User: The target is a bacterial type II toxin-antitoxin system RelE/ParE family toxin.

Target sequence: MAAGEVKRHEGRQAATEVTEVIAQTSMTRIVVTRNALADIERLVDFLAPALAVESSRTAGLIANGLEILATHPAVGRPVQKNLRELVISRGATGYVALYRFDANADIAVILALRHQREAGYSPH

Starting binder: MTEEEEKEWKEIIKLTILVVGPIAGLKRMKRNGVSPSNKAFQIIKEEVEEALEKLEKLPLIDPELLKEQEEKFKEVTKN

All structures and outcomes here come from a predictive model rather than measurement, so real binding may differ.

What does G25T do in the binder's first helix?

Model: The mutant is predicted to bind much worse. G25 only grazes the target's V44 and S55. Threonine reaches target A52, but the binder's L18 and A24 lose their contacts with target A59 and V44, and its E47 loses a hydrogen bond to target S56. A branched side chain may keep the helix from seating closely. The starting design remains the incumbent.

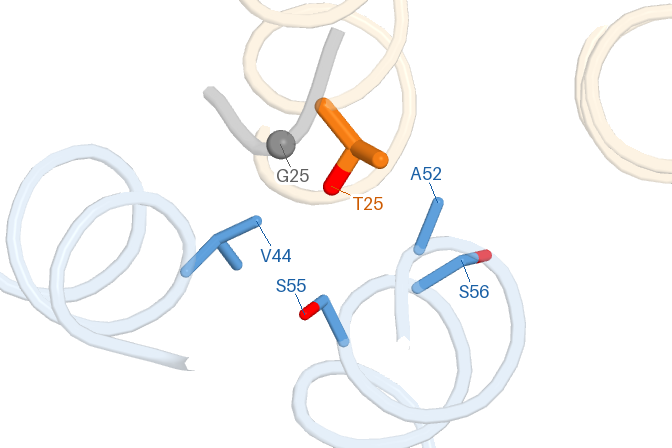
G25T beside target V44, A52, S55 and S56, with the old side chain in gray, the new one in orange and target residues in blue. In every panel, a dashed line is a polar contact in that particular model; the text goes by what most predictions agree on, which may be fewer bonds.

User: What about P22T, in the same helix?

Model: Predicted affinity increases greatly, and this mutant becomes the incumbent. The contacts don't explain it, since proline rests against target S56 while threonine hardly reaches it. Proline lacks the backbone NH needed for helical hydrogen bonding, so replacing it may let the helix adopt a better shape.

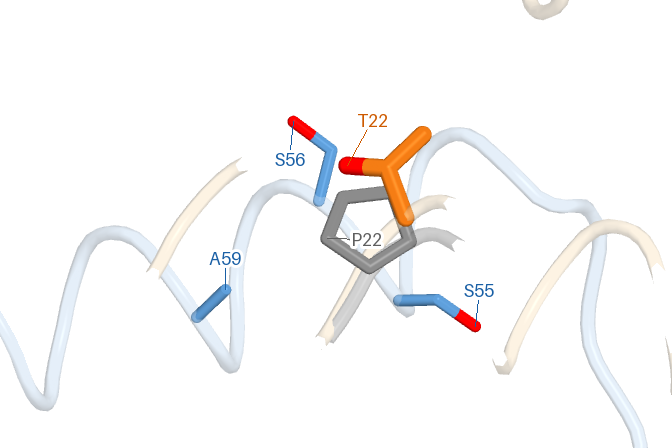
P22T with target S55, S56 and A59.

User: With T22 in place, how does V20A fare?

Model: It ranks lower and is dropped. V20, in the first helix, nestles against target L37, I40 and E41, whereas alanine only brushes L37 and E41. Contacts shift elsewhere too, but lost hydrophobic packing is the likeliest cause.

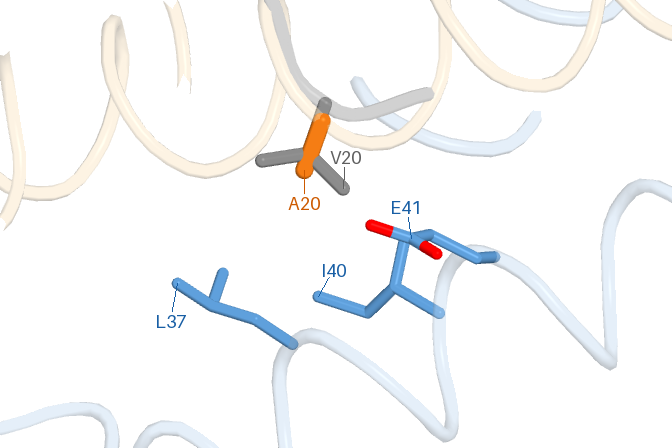
V20A with target L37, I40 and E41.

User: And I13Q, earlier in that helix?

Model: This is expected to be a weaker binder, so I13 stays. Isoleucine lies against V32 on a target strand, and glutamine instead hydrogen-bonds to that residue's backbone. The binder's W9 gains contact with target V31, while its E6 loses hold of target M27. The new hydrogen bond apparently doesn't repay the lost nonpolar contact.

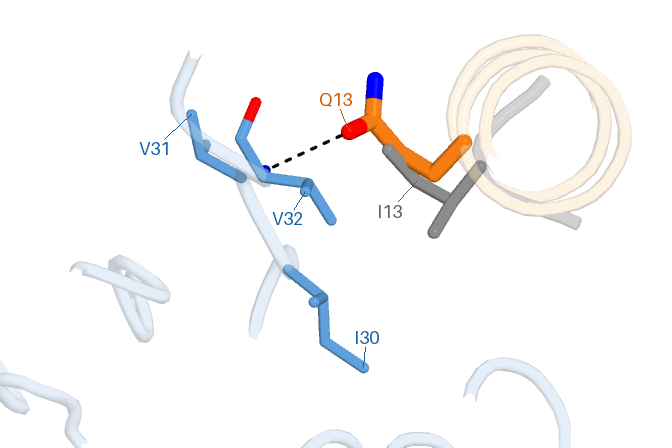
I13Q with target I30, V31 and V32.

User: What happens with E47S in the second helix?

Model: Predicted affinity is about the same, and the incumbent stands. E47 is only just within reach of target S56, and serine makes no lasting contact with the target, suggesting that the glutamate contributes little.

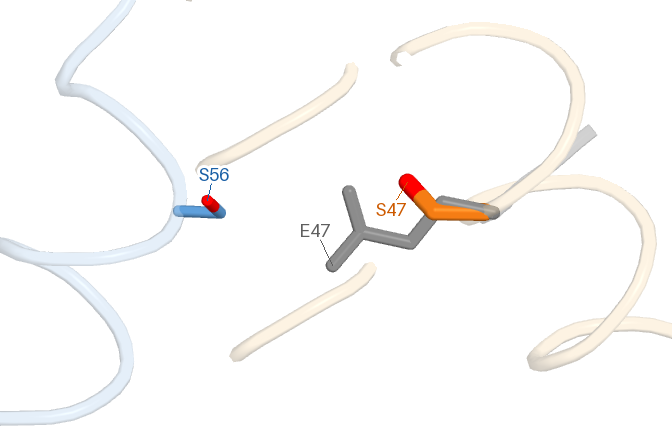
E47S with target S56.

User: Back in the first helix, what does I17K do?

Model: It is predicted to bind far worse and is discarded. I17 sits among target I40, A59 and A63, all nonpolar. With lysine, the model cannot place the binder reliably, plausibly because burying a charge there costs too much.

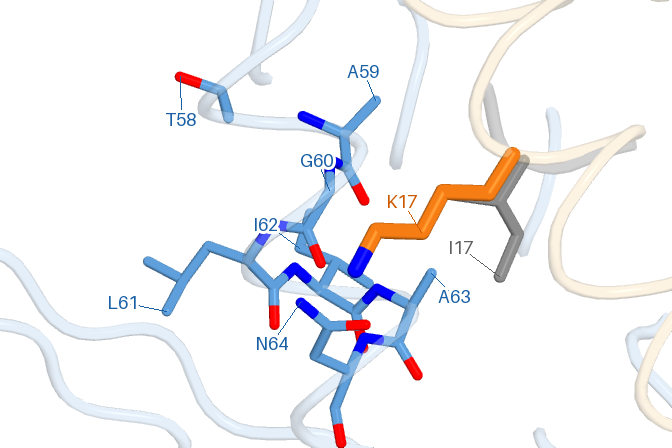
I17K laid onto the incumbent's pose, with target residues T58 through N64.

User: How does E47Y compare with the incumbent?

Model: It ranks about level and isn't adopted. Tyrosine leans on target S56 more fully than glutamate does, to no evident benefit. Taken with the serine result, this suggests that position 47 is tolerant.

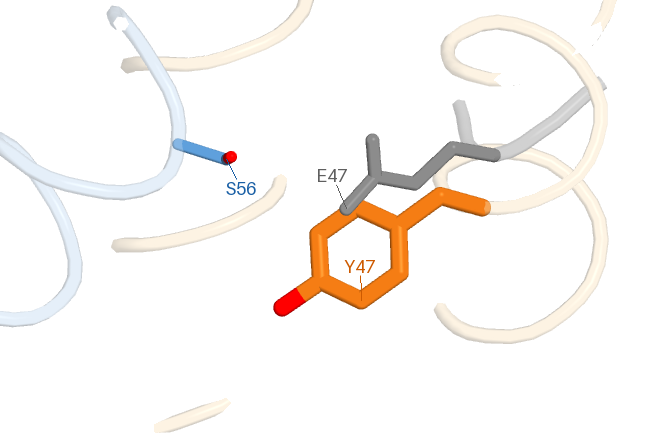
E47Y with target S56.

User: What about G21Y, in the first helix?

Model: The mutant is expected to be a stronger binder and takes over as the incumbent, carrying Y21 and T22. Glycine leaves target I40, V44, S55 and A59 almost uncovered. Tyrosine fits against all of them, plus L43 and T58, so its ring probably fills a largely hydrophobic hollow between target helices. The binder's K14 also gains contact with target A63, I17 reaches target I62, and I13 shifts from target V32 to I30.

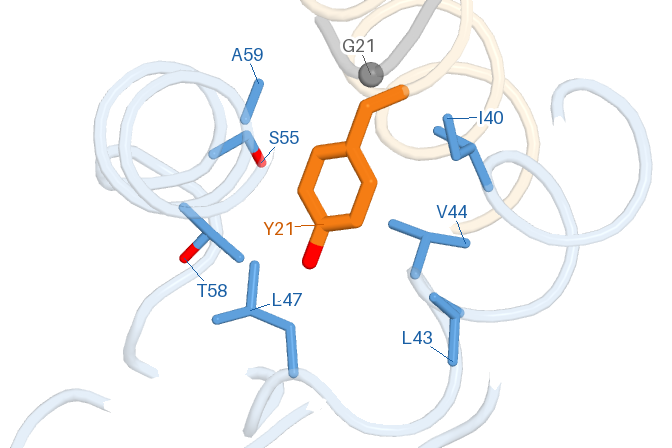
G21Y with target I40, L43, V44, L47, S55, T58 and A59.

User: One helical turn along, what does A24K do?

Model: Predicted affinity decreases sharply, so the edit is rejected. A24 tucks against target E41 and V44, and the lysine mutant has no dependable predicted pose. Although lysine could in principle pair with E41, there is probably too little room for it.

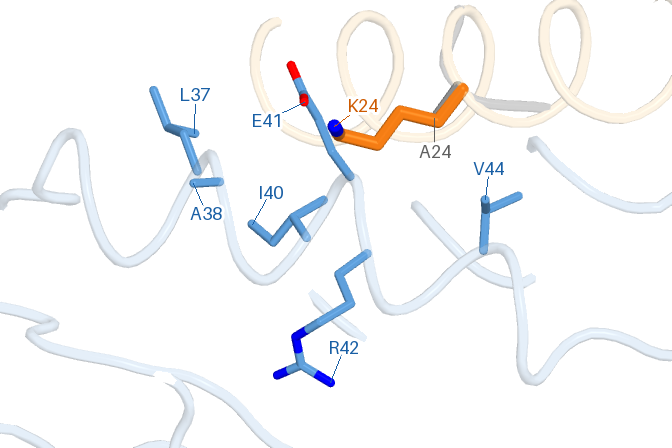
A24K laid onto the incumbent's pose, with target L37, A38, I40, E41, R42 and V44.

User: And K10A, toward the start of that helix?

Model: It is predicted to bind about as well, leaving the incumbent in place. K10 merely skims target M27, and alanine has no persistent target contact. A salt bridge between binder D62 and target R34 also disappears, with little apparent cost.

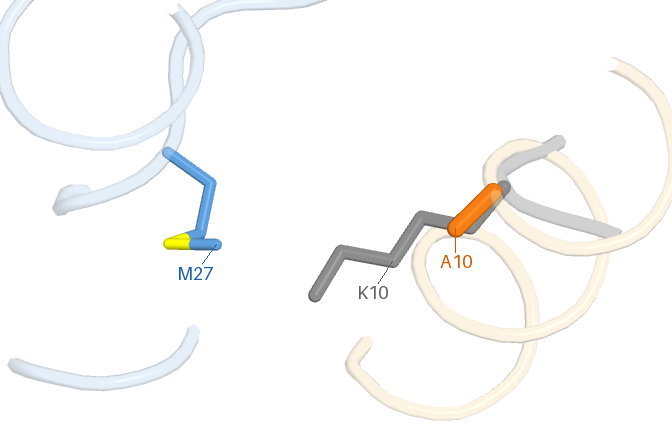
K10A with target M27.

User: What is the effect of V20N?

Model: It ranks far lower, and V20 is kept. Valine's fit against target L37, I40 and E41 gives way to an uncertain binding pose. Asparagine is similar in size but polar, so this result and the alanine one together suggest a need for nonpolar bulk.

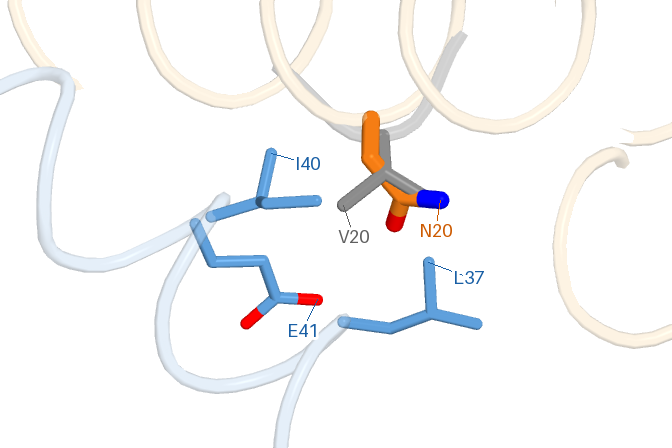
V20N laid onto the incumbent's pose, with target L37, I40 and E41.

User: How does Y21K turn out?

Model: The mutant is expected to be a much weaker binder, so tyrosine stays. Y21 fills the hollow lined by target I40, L43, V44, S55, T58 and A59, and with lysine the placement of the binder becomes doubtful. Even glycine supports a pose here, so the trouble is probably a buried charge as well as the missing ring.

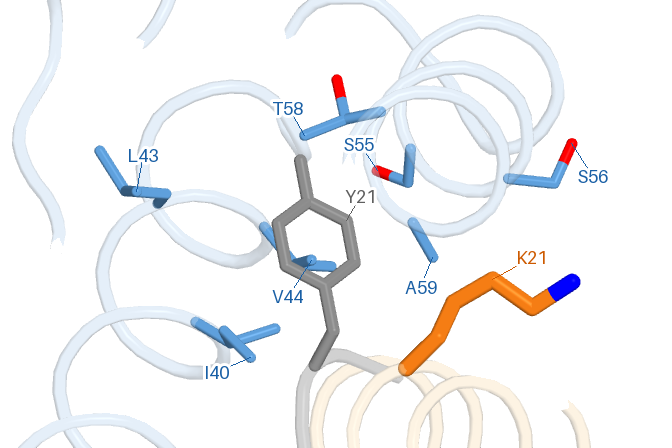
Y21K with target I40, L43, V44, S55, S56, T58 and A59.

User: What about I17R?

Model: Predicted affinity decreases steeply, and the incumbent holds. I17 now contacts target I40, A59, I62 and A63, while arginine yields no trustworthy pose. As with lysine, a long, charged side chain seems ill suited to this nonpolar patch.

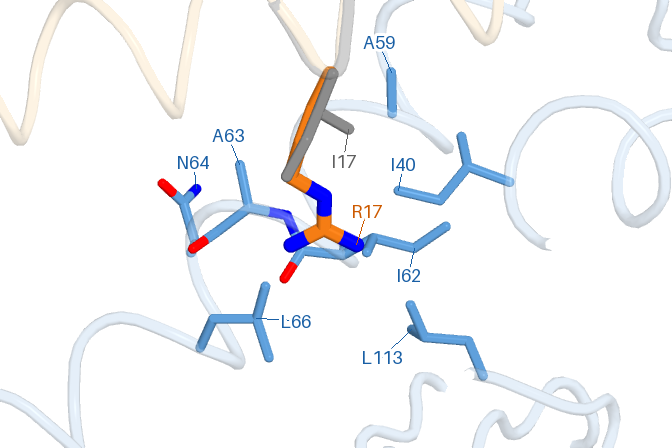
I17R laid onto the incumbent's pose, with target I40, A59, I62, A63, N64, L66 and L113.

User: What does K14N do, one turn earlier?

Model: It is predicted to bind much worse and is set aside. K14 lies along target A63 and E67 and forms a salt bridge with E67. The asparagine mutant cannot be positioned with confidence, perhaps because it lacks both lysine's reach and its charge.

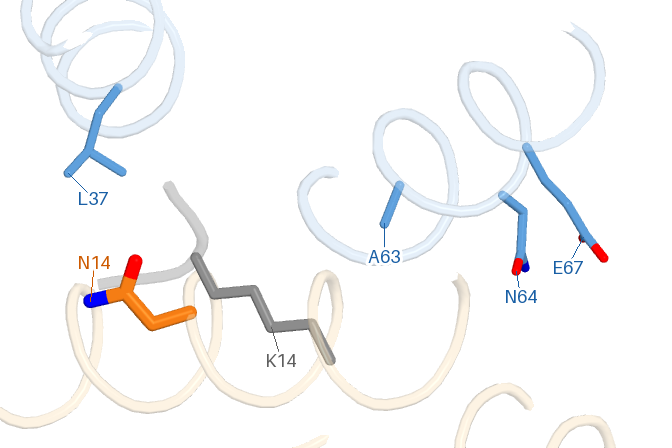
K14N with target L37, A63, N64 and E67.

User: And A24Y?

Model: This mutant ranks far below the incumbent, so A24 remains. Alanine fits snugly by target E41 and V44, but with tyrosine no convincing complex emerges. Lysine and tyrosine differ in chemistry yet both are large, which points to crowding.

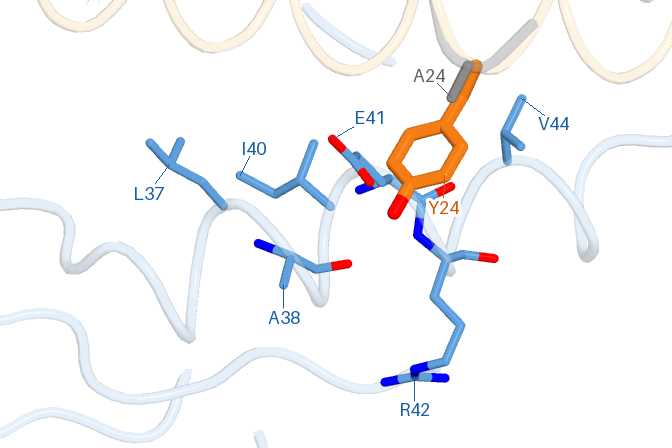
A24Y laid onto the incumbent's pose, with target L37, A38, I40, E41, R42 and V44.

User: Near the end of the first helix, what does R31F do?

Model: Predicted affinity decreases greatly, and the edit is not kept. R31 forms a salt bridge with target D45, and with phenylalanine the model finds no reliable arrangement. Trading a charge pair for a nonpolar ring beside an acidic residue is a plausible cause.

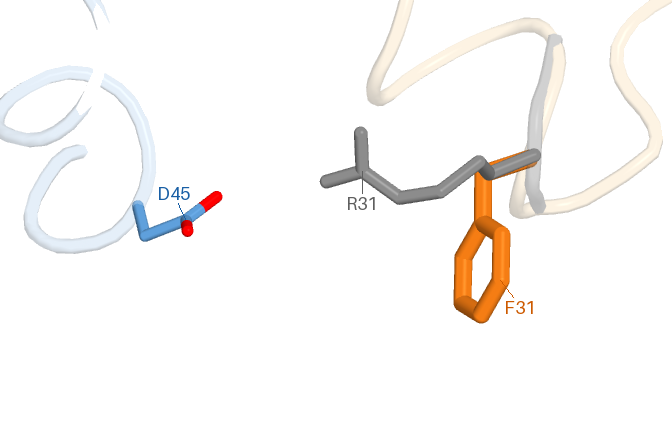
R31F laid onto the incumbent's pose, with target D45.

User: How about L65W in the third helix?

Model: It is expected to be a weaker binder, so L65 stays. Both leucine and tryptophan touch target L37, but the pose shifts and binder D62 loses its salt bridge to target R34. K10A loses that bridge with little effect, so displacement by the larger ring seems the better explanation.

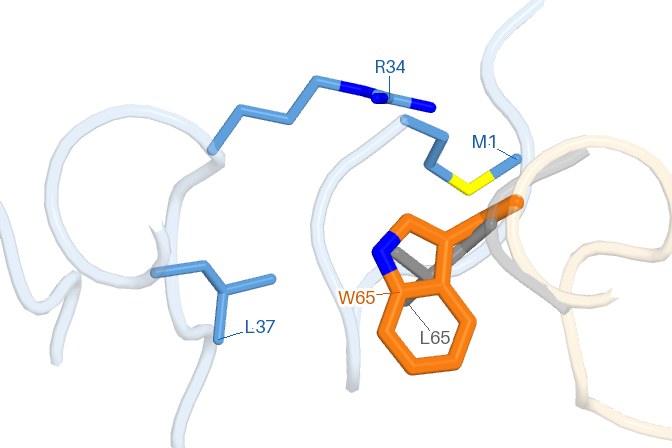
L65W with the incumbent laid onto the new pose, showing target M1, R34 and L37.

User: What happens with K14E?

Model: It is predicted to bind far worse, and the incumbent is retained. Lysine's contact with target A63 and salt bridge to E67 give way to an unresolved pose. Glutamate may repel E67, but neutral asparagine also fares very poorly, so losing the long, positive side chain may be enough.

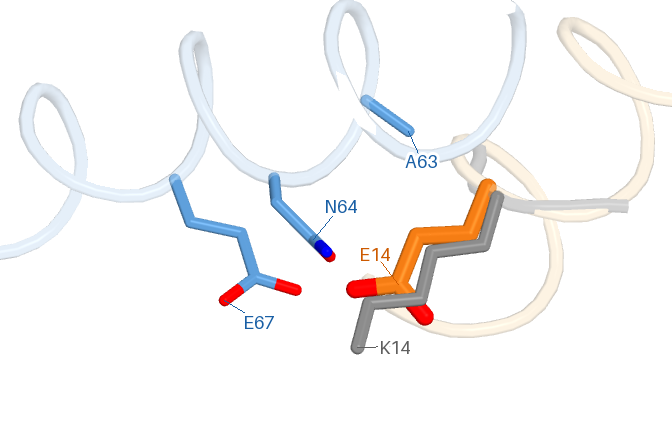
K14E laid onto the incumbent's pose, with target A63, N64 and E67.

User: Which design is best overall, and what does this target want from a binder?

Model: The best is G21Y+P22T, which has a confidently modelled interface and is predicted to bind far better than the start.

Final binder: MTEEEEKEWKEIIKLTILVVYTIAGLKRMKRNGVSPSNKAFQIIKEEVEEALEKLEKLPLIDPELLKEQEEKFKEVTKN

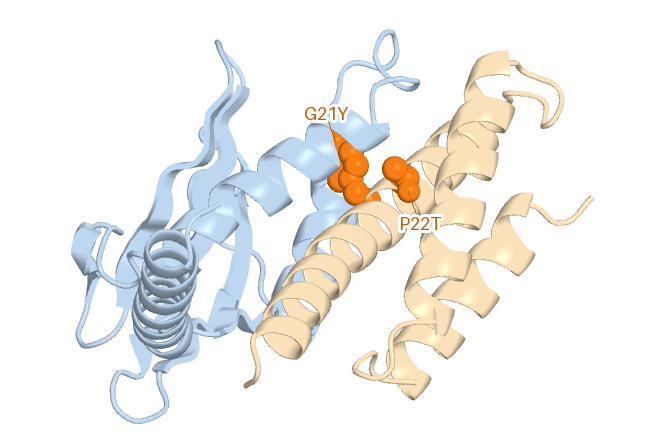
The final complex, with the target in pale blue, the binder in pale orange and the side chains changed from the start as orange spheres.

The predictions favor a binder whose first helix lays nonpolar side chains against the target's helices. I17 covers target I40, A59, I62 and A63, V20 meets target L37 and I40, and the aromatic Y21 fills the hollow around target L43, V44 and T58. I13 adds a hydrophobic contact with the neighboring target strand. Flanking this core, the model prefers the positive K14 and R31, paired with target E67 and D45.

Shape appears to matter too. The predictions favor alanine at binder position 24, glycine at 25, threonine over proline at 22, and leucine over tryptophan at 65, while positions 10 and 47 tolerate the changes tried. They argue against charge at 17 or 21, polar replacements at 13 or 20, shrinking 20, losing the positive charge at 14 or 31, and added bulk at 24 or 25, where the helix runs close to the target.